The target is Ecm15p (ExtraCellular Mutant) from Desulfurella.

Target sequence: MAVCGITVIPIGTSSPSVSACIAKVVSLIKESSFKVMPTPIGTAIEGELEEILKLIPKVRDTIYSEGLNRVVMNVYIDERNDKQLTLKGKMESLENKLGGKV

Starting minibinder sequence: STSTGVYSKEDILMTLLMMQMEPDAEIERGEDGNTFTIRYRKRNPGGELKDAVMVIDLKNRIVTLTLEN

Here is the predicted structure of the unmutated complex.
């Protein structure tokens, strides 16, 4: 079980807008069986690493289907073999560090 | 350009988590403990890295993003 952050940056002048492209990518990811949290700077995903990695070419294909020829993706992966990481657990840890008032 | 939005508590917490993972992000918490100012670089649709400033107001759940240049 891994926690991943995916930032997708469509490159080029597009019609539809960049926001519409990102909405389609988020919809694709949400149709998966993963726990998913979209954010203003990317999408956080919880699941098995091998299955999460299969999303990356699908994201690329979604961007190309919009008529673009270039995409930049940043993928952050956090995994341990001695503990299962969850989005909920990471948010709780951050909230505790902030004094519980978030 | 500047954009502003209101977000859920969970969205804000996850945004802070993702910004902490950015290697070039500088995160500053204000003296009131409520405001975060995050300075980082964001790649625009033209492929260029631009300076970006994100300001998060935790109490009101407001996120403001300003792209410079």
């Amino acid at each position: 079980m891994a926690v991943c952050g995916i930032t997708v940056i469509p490159i080029g002048t597009s019609s539809p807008s960049v926001s519409a492209c990102i909405a389609k990518v988020v919809s694709l990811i949400k149709e998966s069986s993963f726990k998913v949290m979209p954010t203003p700077i990317g999408t956080a995903i919880e699941g098995e690493l091998e299955e999460i990695l299969k999303l990356i070419p699908k994201v690329r294909d979604t961007i190309y289907s919009e008529g673009l020829n270039r995409v930049v993706m940043n993928v952050y992966i956090d995994e341990r073999n001695d503990k299962q990481l969850t989005l909920k657990g990471k948010m709780e840890s951050l909230e505790n560090k902030l004094g519980g008032k978030v | 350009s500047t954009s502003t939005g209101v977000y859920s508590k969970e969205d804000i917490l996850m945004t802070l988590l993702m910004m902490q993972m950015e290697p070039d992000a500088e995160i500053e918490r204000g003296e009131d403990g409520n405001t975060f100012t995050i300075r980082y670089r964001k790649r625009n649709p033209g492929g260029e890295l631009k300076d970006a400033v994100m300001v998060i107001d935790l109490k009101n759940r407001i996120v403001t993003l300003t792209l410079e240049n």

All structures and outcomes here are computed predictions, and none has been measured in an experiment.

## Candidate 1: Y7W

Once Y7W is made in the binder, the predicted interaction is about as strong as with the starting sequence. Tryptophan rests on target P40, as the loop tyrosine does. Binder D11 also gains contact with P40, while binder M14 loses target A44 and L87. The larger ring brings no net benefit, and the start remains the parent sequence.

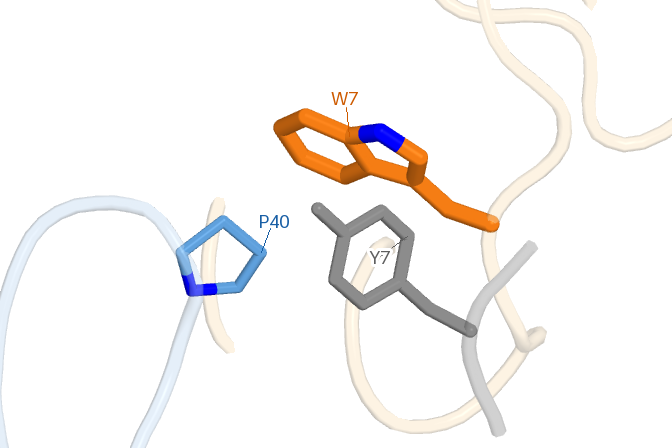
Y7W beside target P40, with the old side chain in gray, the new one in orange and the target in blue. Only one of the repeated predictions is pictured each time, with dashes for its possible hydrogen bonds; a bond that most other predictions lack is treated as absent in the text.

## Candidate 2: T15N

T15N probably impairs binding, according to the prediction. In the binder's first helix, T15 lies against target I41, but the asparagine variant cannot be placed reliably. Threonine's methyl group may suit that nonpolar neighbor better than a polar amide does. T15 stays.

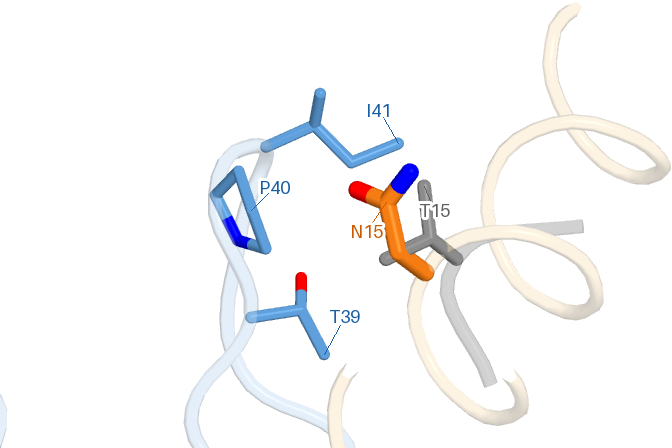
T15N with target T39, P40 and I41.

## Candidate 3: T15V, Q20L

The T15V, Q20L variant is expected to bind on par with the parent sequence. Both positions lie in the first helix, where T15 meets target I41 and Q20 grazes target L94. Valine keeps threonine's branched shape, which may make it tolerable, but the modelled arrangement is too uncertain to confirm this. Neither substitution is kept.

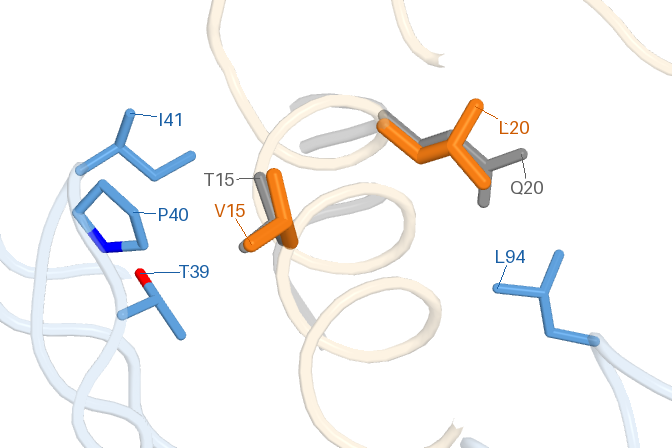
T15V and Q20L with target T39, P40, I41 and L94.

## Candidate 4: M18P, P45A

Once M18P and P45A are made, the predicted interaction is undermined. In the parent sequence, helical M18 spreads over target G5, T39 and I41 through A44. Binder loop residue P45 touches target V18 and forms a backbone hydrogen bond with target G12.

The variant has no dependable bound structure and is dropped. Proline at 18 plausibly removes broad packing and strains the helix, although P45A may contribute too.

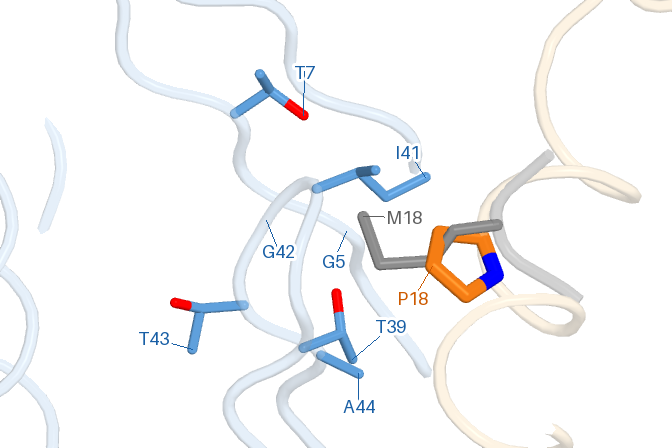
M18P among target G5, T39, I41, G42, T43 and A44.

## Candidate 5: M14Y, F36Y, R43I

Combining M14Y, F36Y and R43I probably makes little difference to computed binding. On the helix, Y14 keeps methionine's contacts with target M37, T39, L87 and M91 but loses A44. On the third strand, Y36 still meets target L98, while I43 retains target I9 and V72 and gives up I11. Most of the nonpolar packing survives, which may explain the tolerance. The parent sequence stands.

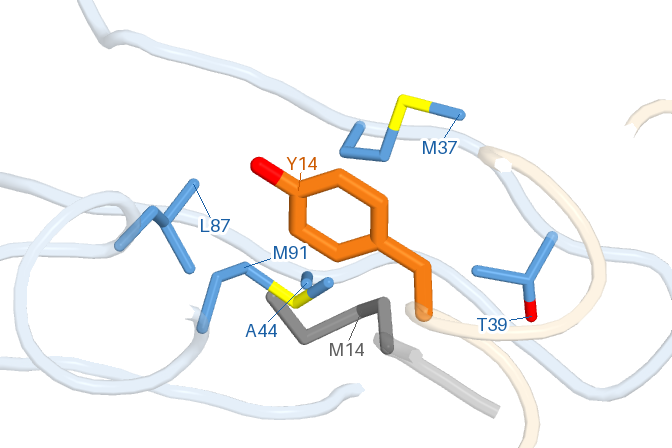
M14Y with target M37, T39, A44, L87 and M91.

## Candidate 6: E10R, L17F, R29M

The E10R, L17F, R29M variant is predicted to bind more weakly than the parent sequence. Before substitution, helical E10 lies on target M37 and M91, and L17 on target K90. R29, in the binder's second strand, contacts target L98 and hydrogen-bonds to its backbone.

The new contacts are unresolved, so the charge reversal, the bulkier ring and the removal of a hydrogen-bond donor are all possible causes. None is carried forward.

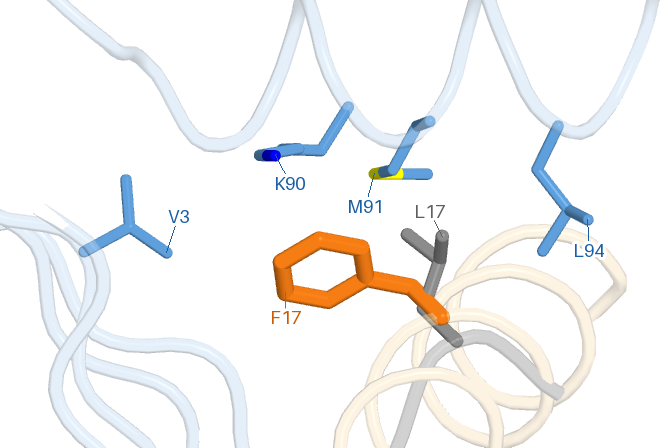
L17F with target V3, K90, M91 and L94.

## Candidate 7: Y7H, L13D

Once Y7H and L13D are made, the modelled interaction weakens. Loop residue Y7 normally meets target P40, while helical L13 nestles among target M91, L94, E95 and V102. Aspartate would put a negative charge in a largely hydrophobic patch, beside a glutamate. That is a likely cost, but the variant's placement is uncertain and Y7H could also matter. Both are discarded.

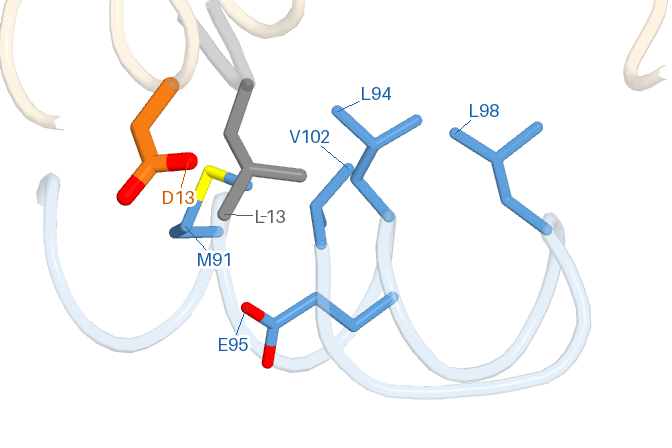
L13D among target M91, L94, E95, L98 and V102.

## Candidate 8: M21W

M21W probably improves binding, and the predicted gain is large. At the end of the first helix, methionine reaches only target Y76. Tryptophan keeps that contact and extends over target V3 and G5. Since glycine has no side chain, it plausibly leaves a hollow on the target's sheet that the broad indole can cover.

Elsewhere, binder L16 gains target L94, and binder E10 loses target M37. This variant becomes the parent sequence.

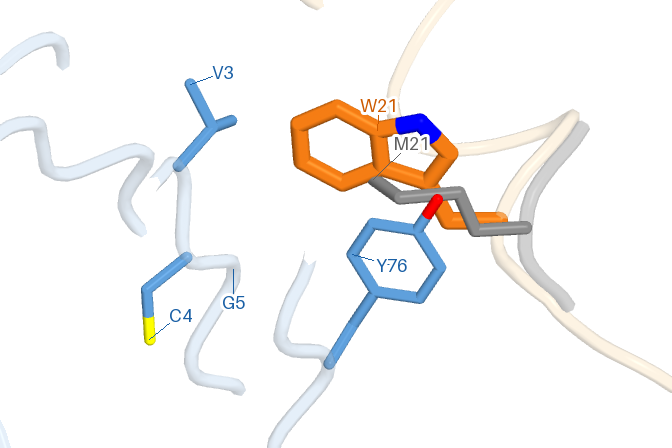
M21W with target V3, C4, G5 and Y76.

## Candidate 9: T15Y, P45T, G46I

The T15Y, P45T, G46I variant is expected to show weaker binding than the parent sequence. Helical T15 now rests on target P40, and tyrosine adds I41. In the binder loop, T45 preserves the backbone bond to target G12 and the contact with V18. I46 brushes target I11, as glycine does, and also R70.

These contacts do not explain the decline, though altered loop flexibility might. The set is rejected.

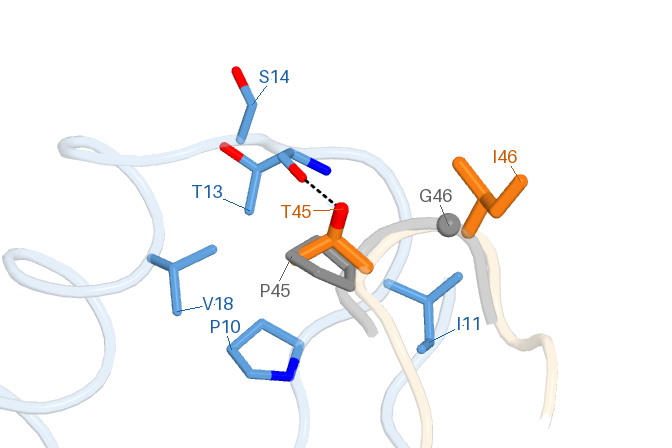
P45T and G46I with target P10, I11, T13, S14 and V18.

## Candidate 10: M19Y, Q20F, Y40F

Once M19Y, Q20F and Y40F are made, the predicted interaction is severely undermined. On the helix, Y19 keeps methionine's contact with target I41, and F20 settles against target L94, which glutamine only skims. On the third strand, F40 loses tyrosine's faint contact with target I41.

So large a drop is not evident from the contacts. Two neighboring aromatic rings may be hard to accommodate on the helix. The parent sequence is retained.

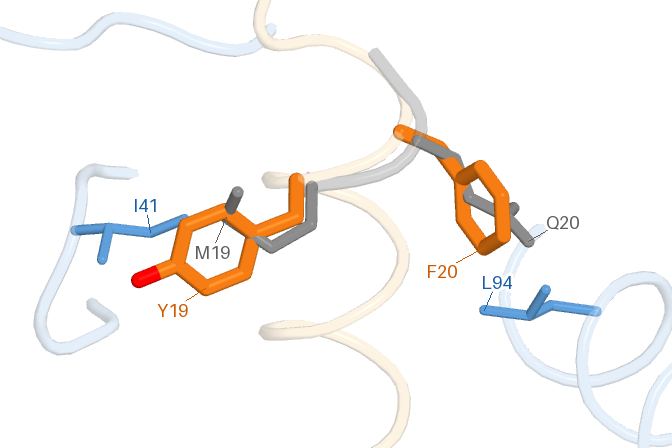
M19Y and Q20F with target I41 and L94.

## Candidate 11: Y7L, P45M

Y7L with P45M probably leaves modelled binding unchanged. Leucine takes over the contact with target P40, and M45 keeps both target V18 and the hydrogen bond to target G12. That bond joins two backbones, which may be why it survives a different side chain. Binder M18 loses target G5. Neither loop substitution is adopted.

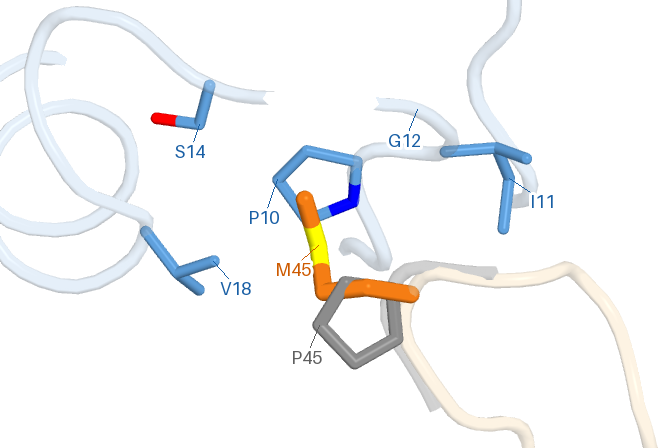
P45M with target P10, I11, G12, S14 and V18.

## Candidate 12: K9R, M19K, E22K

The K9R, M19K, E22K variant is predicted to bind far more weakly than the parent sequence. On the helix, R9 preserves lysine's salt bridge to target E95, but both it and binder L13 lose target V102. K19 still lies against target I41, and loop position 22 stays in marginal contact with target T7.

Placing a charge beside I41, making the binder more positive and loosening the hold on V102 could each contribute. All three substitutions are dropped.

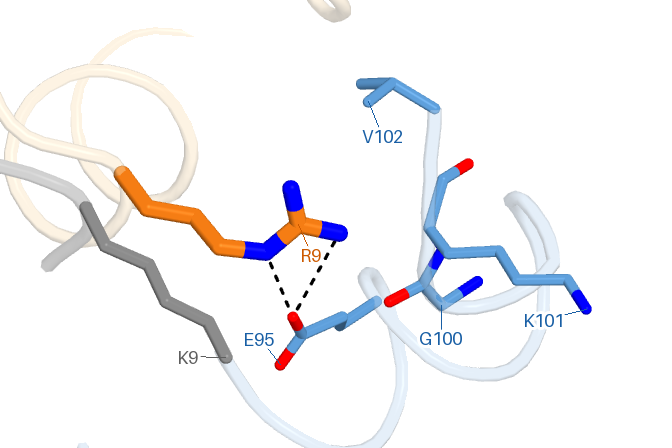
K9R with target E95, G100, K101 and V102.

## Candidate 13: Y7L, L13V, E22G

Once Y7L, L13V and E22G are made, the computed interaction weakens sharply. No trustworthy bound arrangement emerges, and the parent sequence stays.

Y7L, beside target P40, is tolerated in candidate 11, so suspicion falls on the others. Valine may be too short to fill leucine's place among target M91, L94, E95 and V102, and it favors helices less. E22 hardly reaches target T7, but glycine could loosen the loop just after the helix.

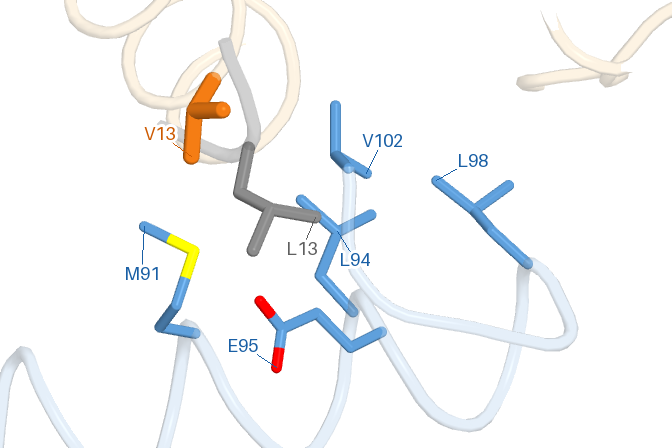
L13V among target M91, L94, E95, L98 and V102.

## Candidate 14: D11Q, V63L

D11Q with V63L probably improves binding, as modelled. Helical D11 only grazes target M37 and P38, whereas the longer glutamine has an amide that donates a hydrogen bond to the P38 backbone. On the fifth strand, L63 lightly touches target P40, where valine has no consistent contact.

Binder E10 regains target M37 and binder T15 regains target I41, while binder L13 loses target V102 and binder M18 loses target G5 and A44. The new hydrogen bond is a plausible source of the gain, but its effect is not isolated. Both substitutions enter the parent sequence.

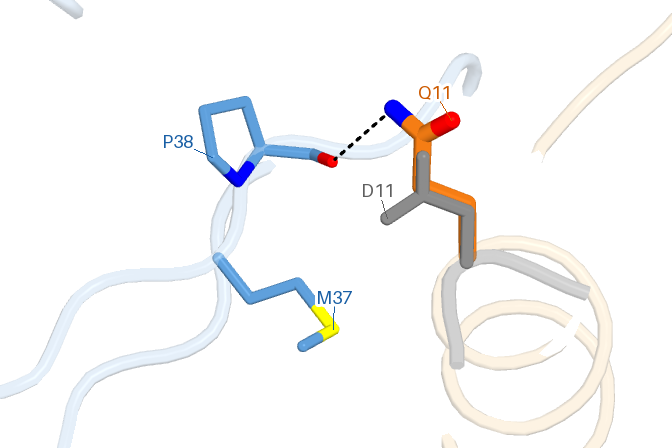
D11Q with target M37 and P38.

## Candidate 15: L16F, G46V

The L16F, G46V variant is expected to bind about as well as the parent sequence. Helical F16 keeps leucine's contact with target L94 and adds L98, but binder R29 stops packing against L98, so the changes may cancel. Loop position 46 remains at the fringe of target I11. Neither substitution is kept.

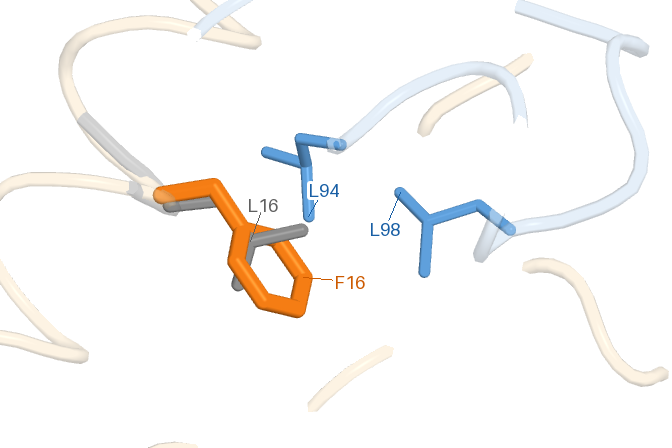
L16F with target L94 and L98.

## Candidate 16: R29E, M54L, L63V

Once R29E, M54L and L63V are made, the predicted interaction is strengthened. E29 gives up arginine's packing and hydrogen bond with target L98 and finds no lasting partner. On the fourth strand, L54 sits against target I41, which methionine scarcely reaches, and the restored V63 now rests on target P40.

Binder I12 and L13 also gain target V102, and binder L58 gains target L98. This added hydrophobic packing may outweigh the lost bond, though no single substitution can take the credit. All three are carried forward.

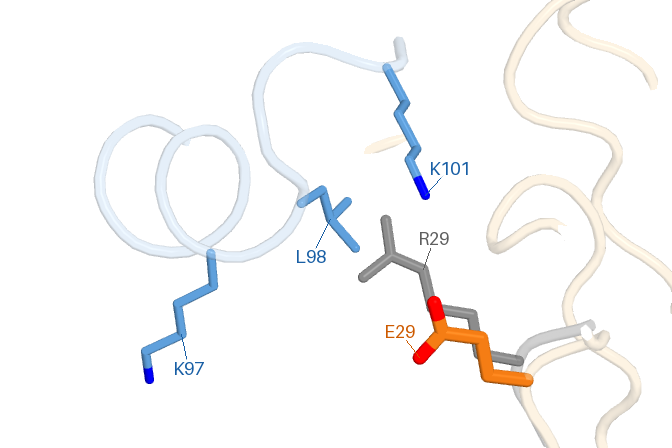
R29E with target K97, L98 and K101.

## Resulting design

Candidate 16 is the best overall, with predicted binding far stronger than that of the start. It carries D11Q, M21W, R29E and M54L.

Final sequence: STSTGVYSKEQILMTLLMMQWEPDAEIEEGEDGNTFTIRYRKRNPGGELKDAVLVIDLKNRIVTLTLEN

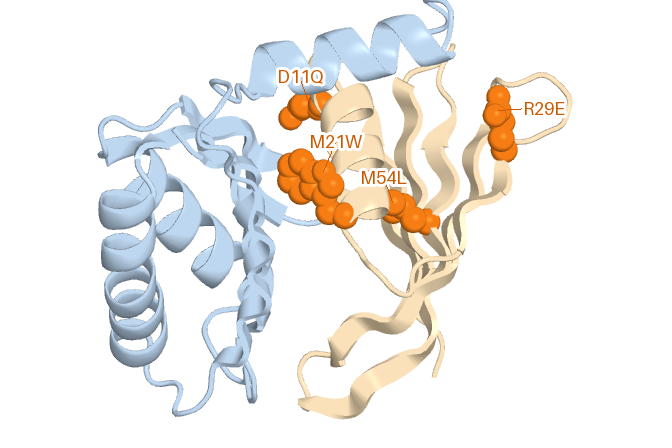
The final complex, with the target in pale blue, the binder in pale orange and side chains that differ from the start as orange spheres.

## What the target wants

The predictions favor a binder whose first helix presents a broad hydrophobic face. L13, L16 and L17 cover the target helix around M91 and L94, M14 spans target M37 and M91, and M18 lies over target G5, G42 and T43. The clearest preference is for tryptophan at binder position 21, against target V3, G5 and Y76.

Around target P40 and I41, the favored binder residues are compact or aliphatic: T15, M19, L54 and V63. Nonpolar binder residues I12, F36 and L58 hold target L98 and V102. Polar links run from binder K9 to target E95, from binder Q11 to the target P38 backbone, and from the backbone of binder P45 to target G12. Binder positions 7, 14, 16, 36 and 43 appear to accept alternatives that preserve most of their packing.

The predictions disfavor asparagine at binder position 15. On the less direct evidence of combined substitutions, they also argue against a charged or shorter residue at 13, proline at 18, lysine at 19, paired aromatics at 19 and 20, and replacing E22 with lysine or glycine.